# Side-chain replacements in a nanobody against a bacterial nucleotide pyrophosphohydrolase

The target was a bacterial nucleotide pyrophosphohydrolase.

Target sequence: MKGIYNGKDYFELEALVESWSEDRGILDKATPMAQALKTLEETTELCVAVNSEDRIEIIDSIGDILVTLIIQCQLQDLKIEQCLESAYKVIAKRKGKMINGQFVKEESLPEGMVAGDDIPDDYRMD

Starting nanobody, numbered sequentially along the chain: DVQLQESGGGLVQAGGSLRLSCAASGSGFKFNNAGWWRQAPGKEREFVARIRSRGRIDLADSVKGRFTISIDSAENTLALQMNRLKPEDTAVYYCFAARPESYWGQGTQVTVSS

This is the structural model for those sequences.
């Protein structure tokens, strides 16, 4: 965890969300596609919150996205850390450049641009 | 007001076995998404074993093939069967459950002598 947050750690919160989803019957009734569409909805809400610079809504939207991803992992019989590790193995060696506020991987750069070896700090969580 | 209490710890020789049990005080509590963590002297607490939703089991690599985790629904207890114990398994073992709050037990000492 970053900053001054002193609440429950991530693994405790993940377990609570998993228990909550099971108690609600989500695992027996939801579909993977419906849950993926929920993630898209929550991501859209994050975009709105970022545009309005509403810190409370940003926190809520990021949390809601995480909840939808935890539930998707339950539906898919995956561990969320397995998914994250798979992605990290790729990005740990990825080269690229920041363009217009987004990290653009090397194979997507305009011809003639050169990437560095490291992921920029401004791309990572503070 | 749920409280978790571990039992079954103790001293055992290397190669031996122990069975840890975790019981809950409080009416209406049923074990679900629950597990075991351990902490050796001078080290950080580490994951050992967990039963997740739909009964999916996660085990730390260091205990795979030696430890088995289960829930006894009739007795409403969480168990950890530890076989082929090694000195490096020496630690305080903590029971954890996440429903509807996160709960931790007080811990039980397991000591494996060489």

All structures and binding effects here were model predictions, and experiments might show something different.

## Round 1: F96K

Of the starting design and its F96K variant, the better predicted binder was the starting design, which remained the baseline. In the nanobody's CDR3, F96 had rested against the target's helical residues F11, E12 and A15. With lysine there, the complex could not be modelled reliably. A flexible, charged chain was probably a poor substitute for a flat ring on this partly nonpolar patch, even with a glutamate nearby.

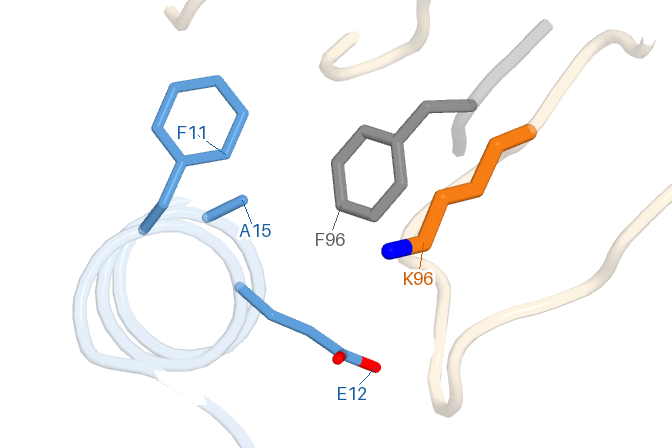
F96K beside target residues F11, E12 and A15, with the old side chain gray, the new one orange and the target's residues blue. Each close-up shows one of several predicted models, with close polar atoms joined by dashes; only those that persist from model to model count as bonds in the text.

## Round 2: F96Y and S102D

With F96Y and S102D together, predicted binding weakened sharply, and the baseline stood. Both CDR3 positions had touched the target's E12, the serine through a hydrogen bond. The variant gave no dependable binding arrangement. Aspartate may have repelled E12, or the tyrosine hydroxyl may have crowded the patch around the target's F11 and A15, but the two effects could not be separated.

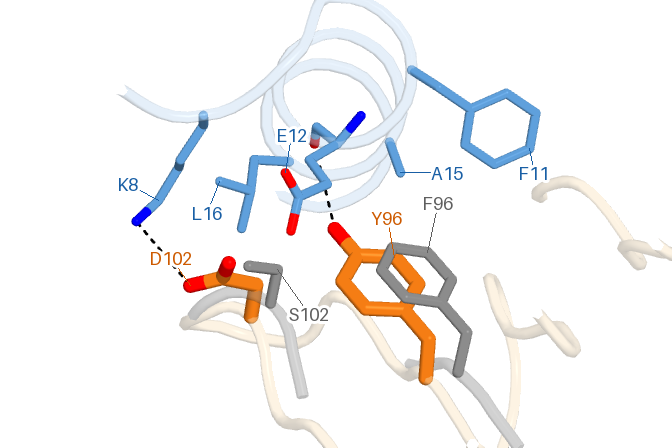
F96Y and S102D with target residues K8, F11, E12, A15 and L16.

## Round 3: R54N and P100I

R54N and P100I made little difference to predicted binding and were not kept. In CDR2, R54 had lain against the target's L27, whereas asparagine only grazed the target's Q74 and D77. CDR3 position 100 merely brushed the target's L16 as either proline or isoleucine. Unless opposing effects cancelled, neither original side chain seemed essential.

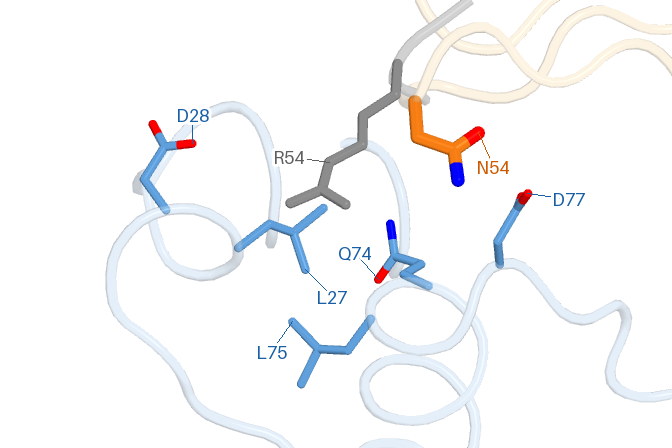
R54N with target residues L27, Q74 and D77.

## Round 4: R50Y

Grafting R50Y onto the baseline loosened its predicted grip on the target, so arginine stayed. This CDR2 residue had formed a salt bridge with E18, on an acidic stretch of target helix. The tyrosine variant could not be placed with confidence. Losing a positive charge there was one plausible cause, and a poor fit for the rigid ring was another.

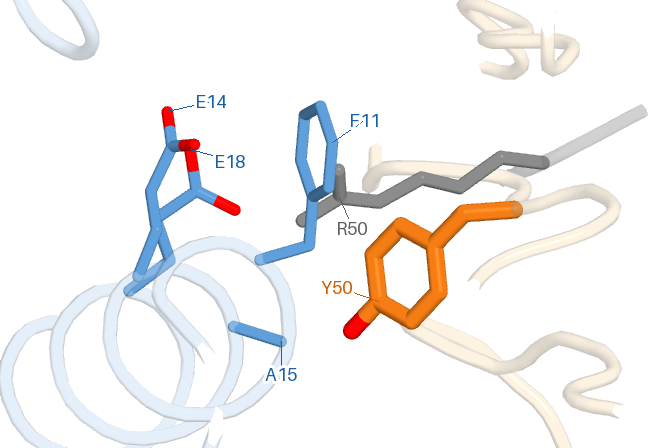
R50Y with target residues F11, E14, A15 and E18.

## Round 5: S102P

According to the model, S102P likely diminished binding, and it was discarded. The nanobody's serine had nestled against the target's E12 and hydrogen-bonded to it, while the proline variant had no trustworthy docked structure. Proline removes the hydroxyl, but it also constrains the backbone and lacks an amide hydrogen, so it may have distorted the end of CDR3.

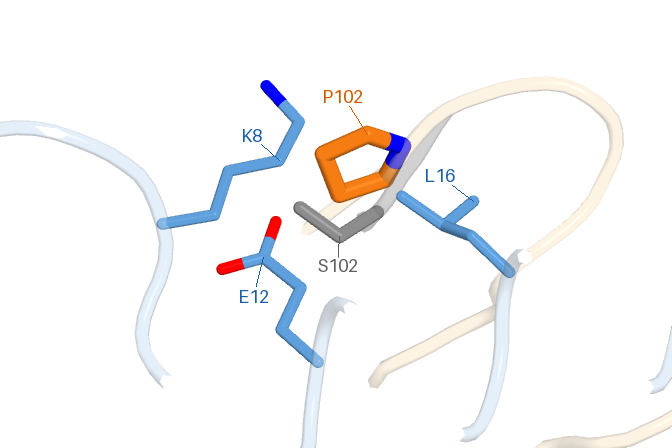
S102P with target residues K8, E12 and L16.

## Round 6: R52L

Between the baseline and the R52L variant, neither was clearly the better predicted binder, and the baseline was retained. R52 in CDR2 had formed salt bridges with the target's E14, E18 and E81, while leucine made only glancing contact with E18. The nanobody's R54 gained a salt bridge to the target's D28, which may have compensated. Even so, the arginine's ion pairs appeared less important than they looked.

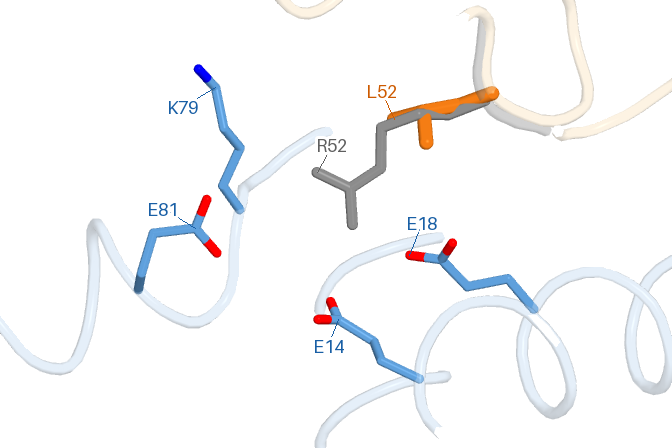
R52L with target residues E14, E18 and E81.

## Round 7: D58E

With D58E, predicted binding improved, and the variant became the baseline. At this CDR2 position, both acids leaned against the target's loop residue K79 and formed a salt bridge with it, and both sat near the like-charged E81. Elsewhere, the nanobody's R54 gained a hydrogen bond to the backbone of target Q74, and its R50 lost the bridge to target E18. Glutamate's extra reach may have let CDR2 settle more comfortably, though the contacts did not clearly explain the gain.

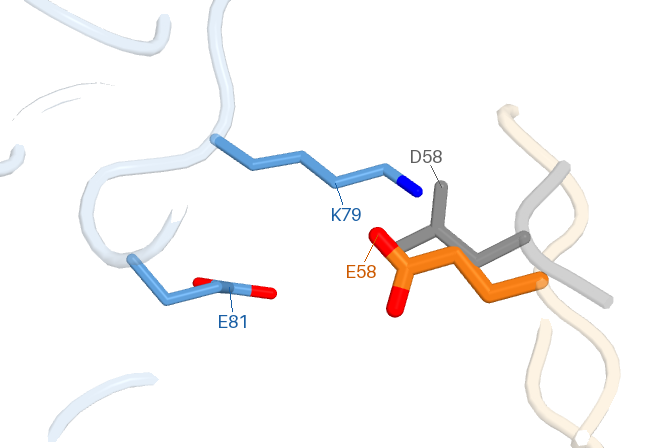
D58E with target residues K79 and E81.

## Round 8: R54K and A98H

R54K and A98H together made predicted binding weaker, and both were dropped. Lysine gave up the arginine's contact with target L27 but formed a salt bridge with target D77. In CDR3, histidine kept the alanine's contacts with the target's A15, L16 and S19 and also reached E12. Meanwhile, the nanobody's F96 lost touch with E12, and its framework W104 lost its contacts with target F11 and E12. The larger residue at 98 may have displaced these neighbors, although it was not tested alone.

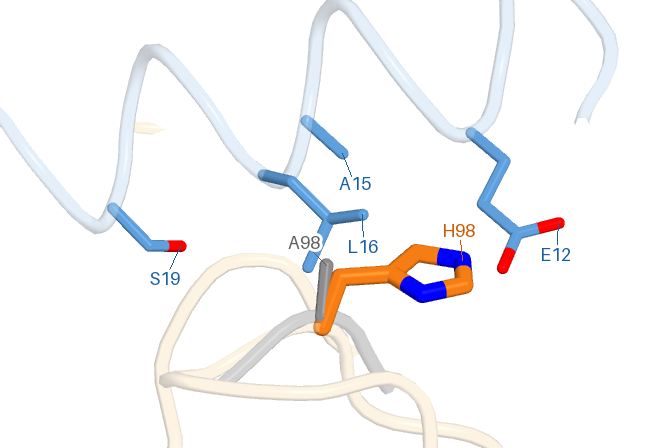
A98H with target residues E12, A15, L16 and S19.

## Round 9: S102V

Adding S102V to the baseline tightened its predicted grip, and the replacement was carried forward. Serine's hydrogen bond to the target's E12 gave way to valine's close contact with the target's K8, E12 and L16. The backbone of nanobody R54 also gained a hydrogen bond to target E22. Lysine and glutamate have nonpolar stems, which together with L16 probably offered a good seat for a small hydrophobic group. The earlier setback with proline thus seemed to reflect its backbone constraints more than the missing hydroxyl.

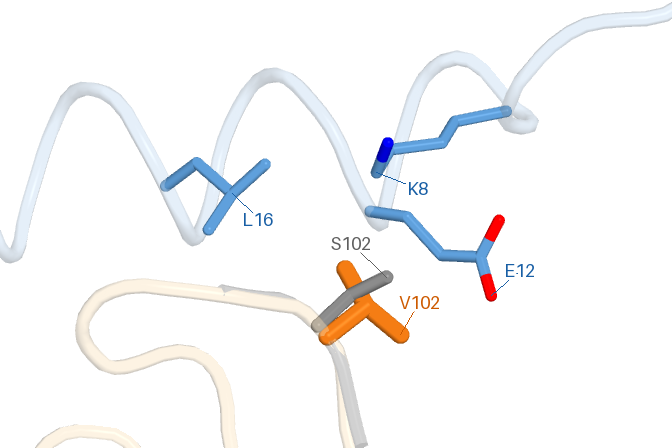
S102V with target residues K8, E12 and L16.

## Round 10: E58K and R99S

The model indicated that E58K with R99S likely diminished binding by a wide margin, so the baseline was unchanged. The nanobody's E58 had lain against target K79, and its CDR3 residue R99 had formed a salt bridge with target D23. No credible complex emerged for the variant. The pair would have set a positive charge beside K79 while removing the partner of D23, and either change could have been costly.

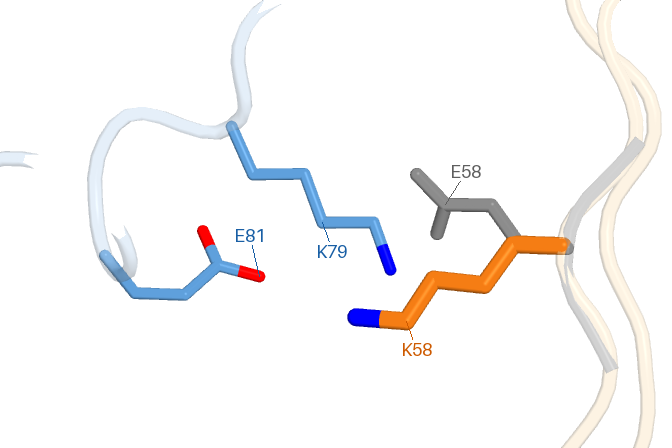
E58K near target residues K79 and E81, with the variant laid onto the earlier design's pose.

## Round 11: N33D and R52F

Of the baseline and the variant carrying N33D and R52F, the baseline was predicted to bind better and was kept. N33 in CDR1 had hydrogen-bonded to the target's E18 and the backbone of A15; aspartate bonded to target S19 instead. Phenylalanine exchanged the arginine's salt bridges to target E14 and E18 for contact with E18 and E22. The nanobody shifted, breaking links from its S53 to target Q74 and from its R56 to target D77. Adding negative charge while removing positive charge probably suited this acidic surface poorly.

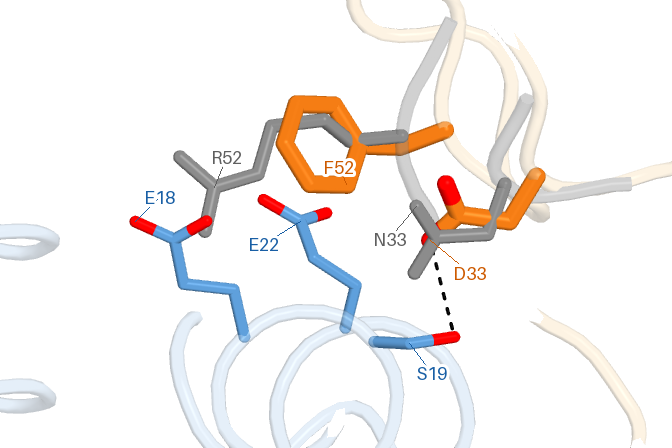
N33D and R52F with target residues E18, S19 and E22, the old binder laid onto the new pose.

## Round 12: R52N and S53T

With R52N and S53T, predicted binding weakened, and neither was adopted. Asparagine found no lasting partner in place of the arginine's bridges to target E14 and E18. Next door in CDR2, threonine lost the serine's hydrogen bond to target Q74 and lay against target E18 and E22. The nanobody's N33 also lost its hold on target A15 and E18. Since leucine had been tolerated at 52, the missing charge alone seemed an incomplete explanation, and this wider rearrangement may have contributed.

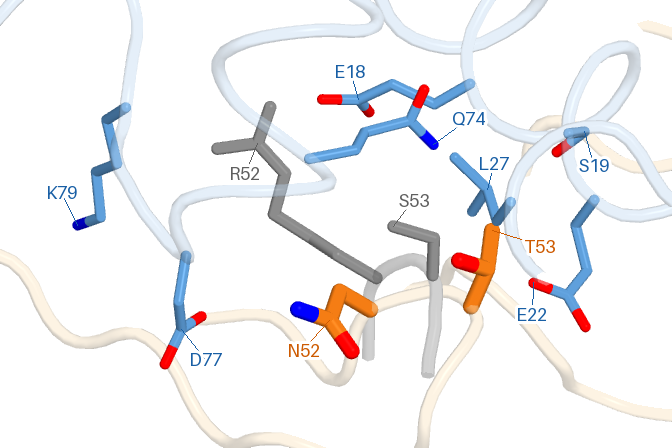
R52N and S53T with target residues E18, E22 and Q74.

## Round 13: N33H and A98S

N33H and A98S made predicted binding much weaker, leaving the baseline in place. Histidine lost the asparagine's hydrogen bonds to target A15 and E18 and bonded to S19 and E22. Serine added a hydrogen bond to target S19 but lost the alanine's contact with L16, and the nanobody's F96 again parted from target E12. The new polar contacts apparently could not make up for a poorer fit around the target's A15 and L16, though neither replacement could be singled out.

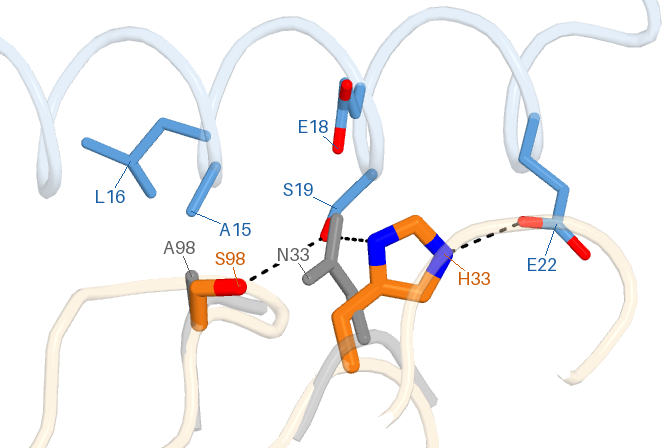
N33H and A98S with target residues A15, L16, E18, S19 and E22.

## Round 14: F29Y and N32L

Grafting F29Y and N32L onto the baseline improved its predicted grip, and both CDR1 replacements were carried forward. Position 29 made no persistent contact with the target as either residue. At 32, asparagine's hydrogen bond to target E22 was replaced by leucine resting against S19 and E22. Covering the helix surface may have been worth more than a hydrogen bond that water could also supply. Leucine was therefore the likelier contributor, but an indirect effect of the tyrosine was not excluded.

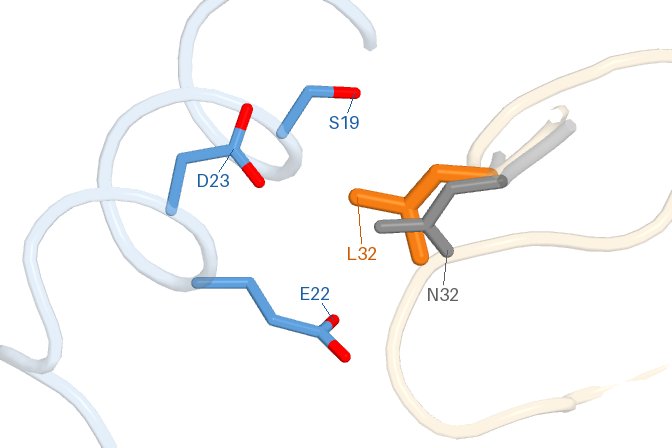
N32L with target residues S19, E22 and D23.

## Round 15: R52Y

By the model's account, R52Y likely diminished binding greatly, so arginine was retained. Its salt bridges to the target's E14 and E18 disappeared, and tyrosine only skimmed the target's E18 and K79. The nanobody's R54 lost its backbone hydrogen bond to target E22, and its R56 no longer lay against target D77. Leucine had shed the same charge without a clear penalty on an earlier baseline, so the bulky ring may have unsettled CDR2, a reading consistent with the phenylalanine variant.

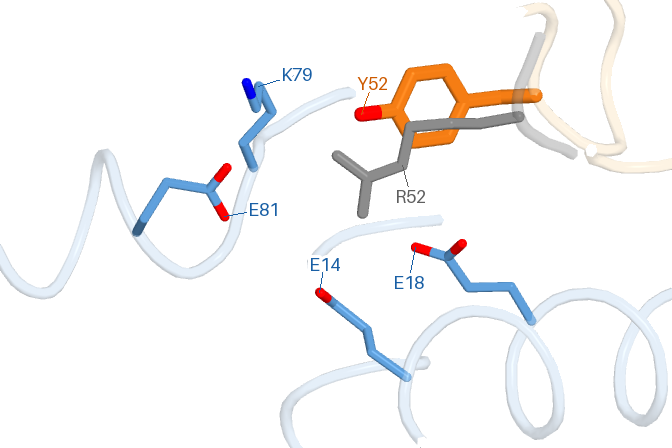
R52Y with target residues E14, E18, K79 and E81.

## Round 16: F96L

Between the baseline and the F96L variant, the stronger predicted binder was the baseline, which was kept. Where the nanobody's phenylalanine had fitted against the target's F11, E12 and A15, leucine made only marginal contact with F11 and E12. Alongside the lysine and tyrosine variants, this suggested that the site favored the size and shape of an unsubstituted ring, and that hydrophobicity alone was insufficient.

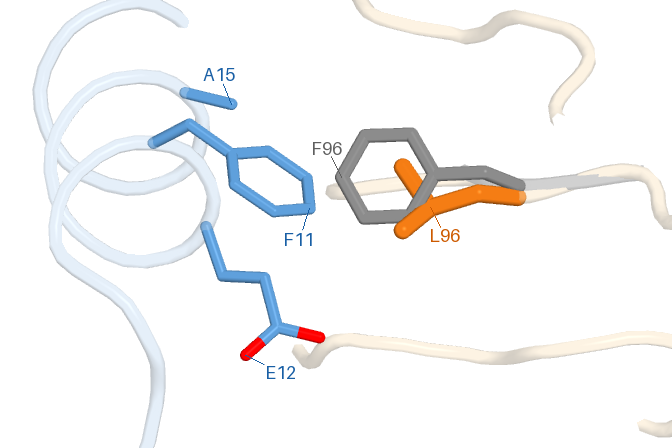
F96L with target residues F11, E12 and A15.

## Round 17: L32Y and R56A

With L32Y and R56A, predicted binding fell steeply, and the baseline held. Tyrosine touched the target's S19 and E22, as leucine had. In CDR2, however, R56 had hydrogen-bonded to the backbone of target Q74 and lain along the target's loop residue D77 in a salt bridge, and alanine kept none of this. That loss was the more evident explanation, although a cost from the larger tyrosine remained possible.

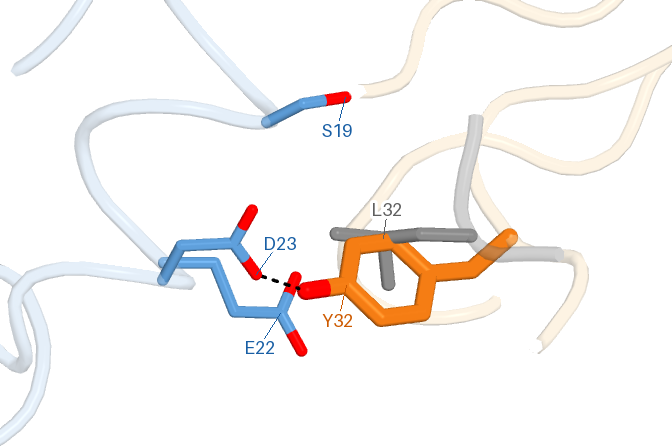
L32Y with target residues S19, E22 and D23.

## Round 18: R54K

R54K left predicted binding essentially unchanged and was not adopted. Lysine preserved the arginine's hydrogen bond to the backbone of target Q74, lost the contacts with target E22 and L27, and gained a salt bridge to target D77. The trade appeared roughly even. This result on a later baseline also pointed to A98H as the likelier source of the decline in round 8.

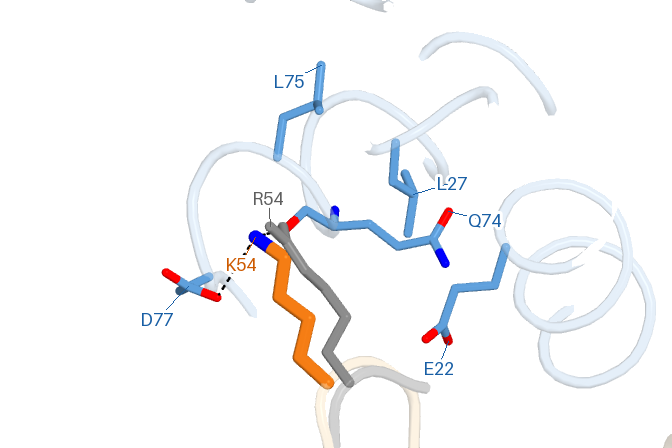
R54K with target residues E22, L27, Q74 and D77.

## The final design

The best design was the baseline established in round 14, carrying F29Y, N32L, D58E and S102V. It was predicted to bind far better than the starting nanobody, with moderate confidence in the modelled interface.

Final sequence: DVQLQESGGGLVQAGGSLRLSCAASGSGYKFLNAGWWRQAPGKEREFVARIRSRGRIELADSVKGRFTISIDSAENTLALQMNRLKPEDTAVYYCFAARPEVYWGQGTQVTVSS

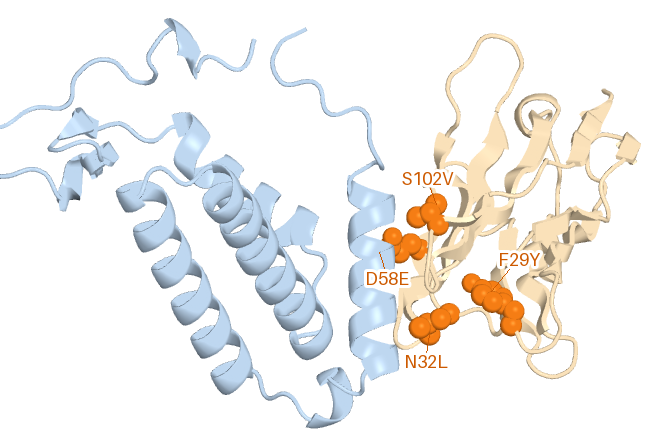
The whole final complex, with the target pale blue, the binder pale orange and the side chains that differ from the start shown as orange spheres.

## What the target wanted from a binder

The predictions favored close packing over the target's helical patch of F11, E12, A15 and L16. On the nanobody, this meant phenylalanine at 96, a small alanine at 98 and valine at 102, supported by framework W37 and W104. Leucine at 32 appeared to extend that cover to the target's S19 and E22.

Around this patch, the predictions favored complementary polar groups. Nanobody E58 paired with target K79, R56 with D77 and R99 with D23, while nanobody N33 and S53 hydrogen-bonded to target E18 and Q74. Apart from 58, these positions were changed only in pairs, so their individual importance remained uncertain. Arginine was the safest choice at 50 and 52, although 52 tolerated leucine. Positions 54 and 100 seemed more permissive.

The predictions argued against lysine or leucine at 96, proline at 102 and tyrosine at 50 or 52. Paired replacements also cautioned against bulk at 98 and against placing like charges opposite the target's E12, E18 or K79. Overall, the modelled gains came with modest changes in reach and packing, and additional hydrogen bonds or salt bridges were not in themselves a reliable sign of a better design.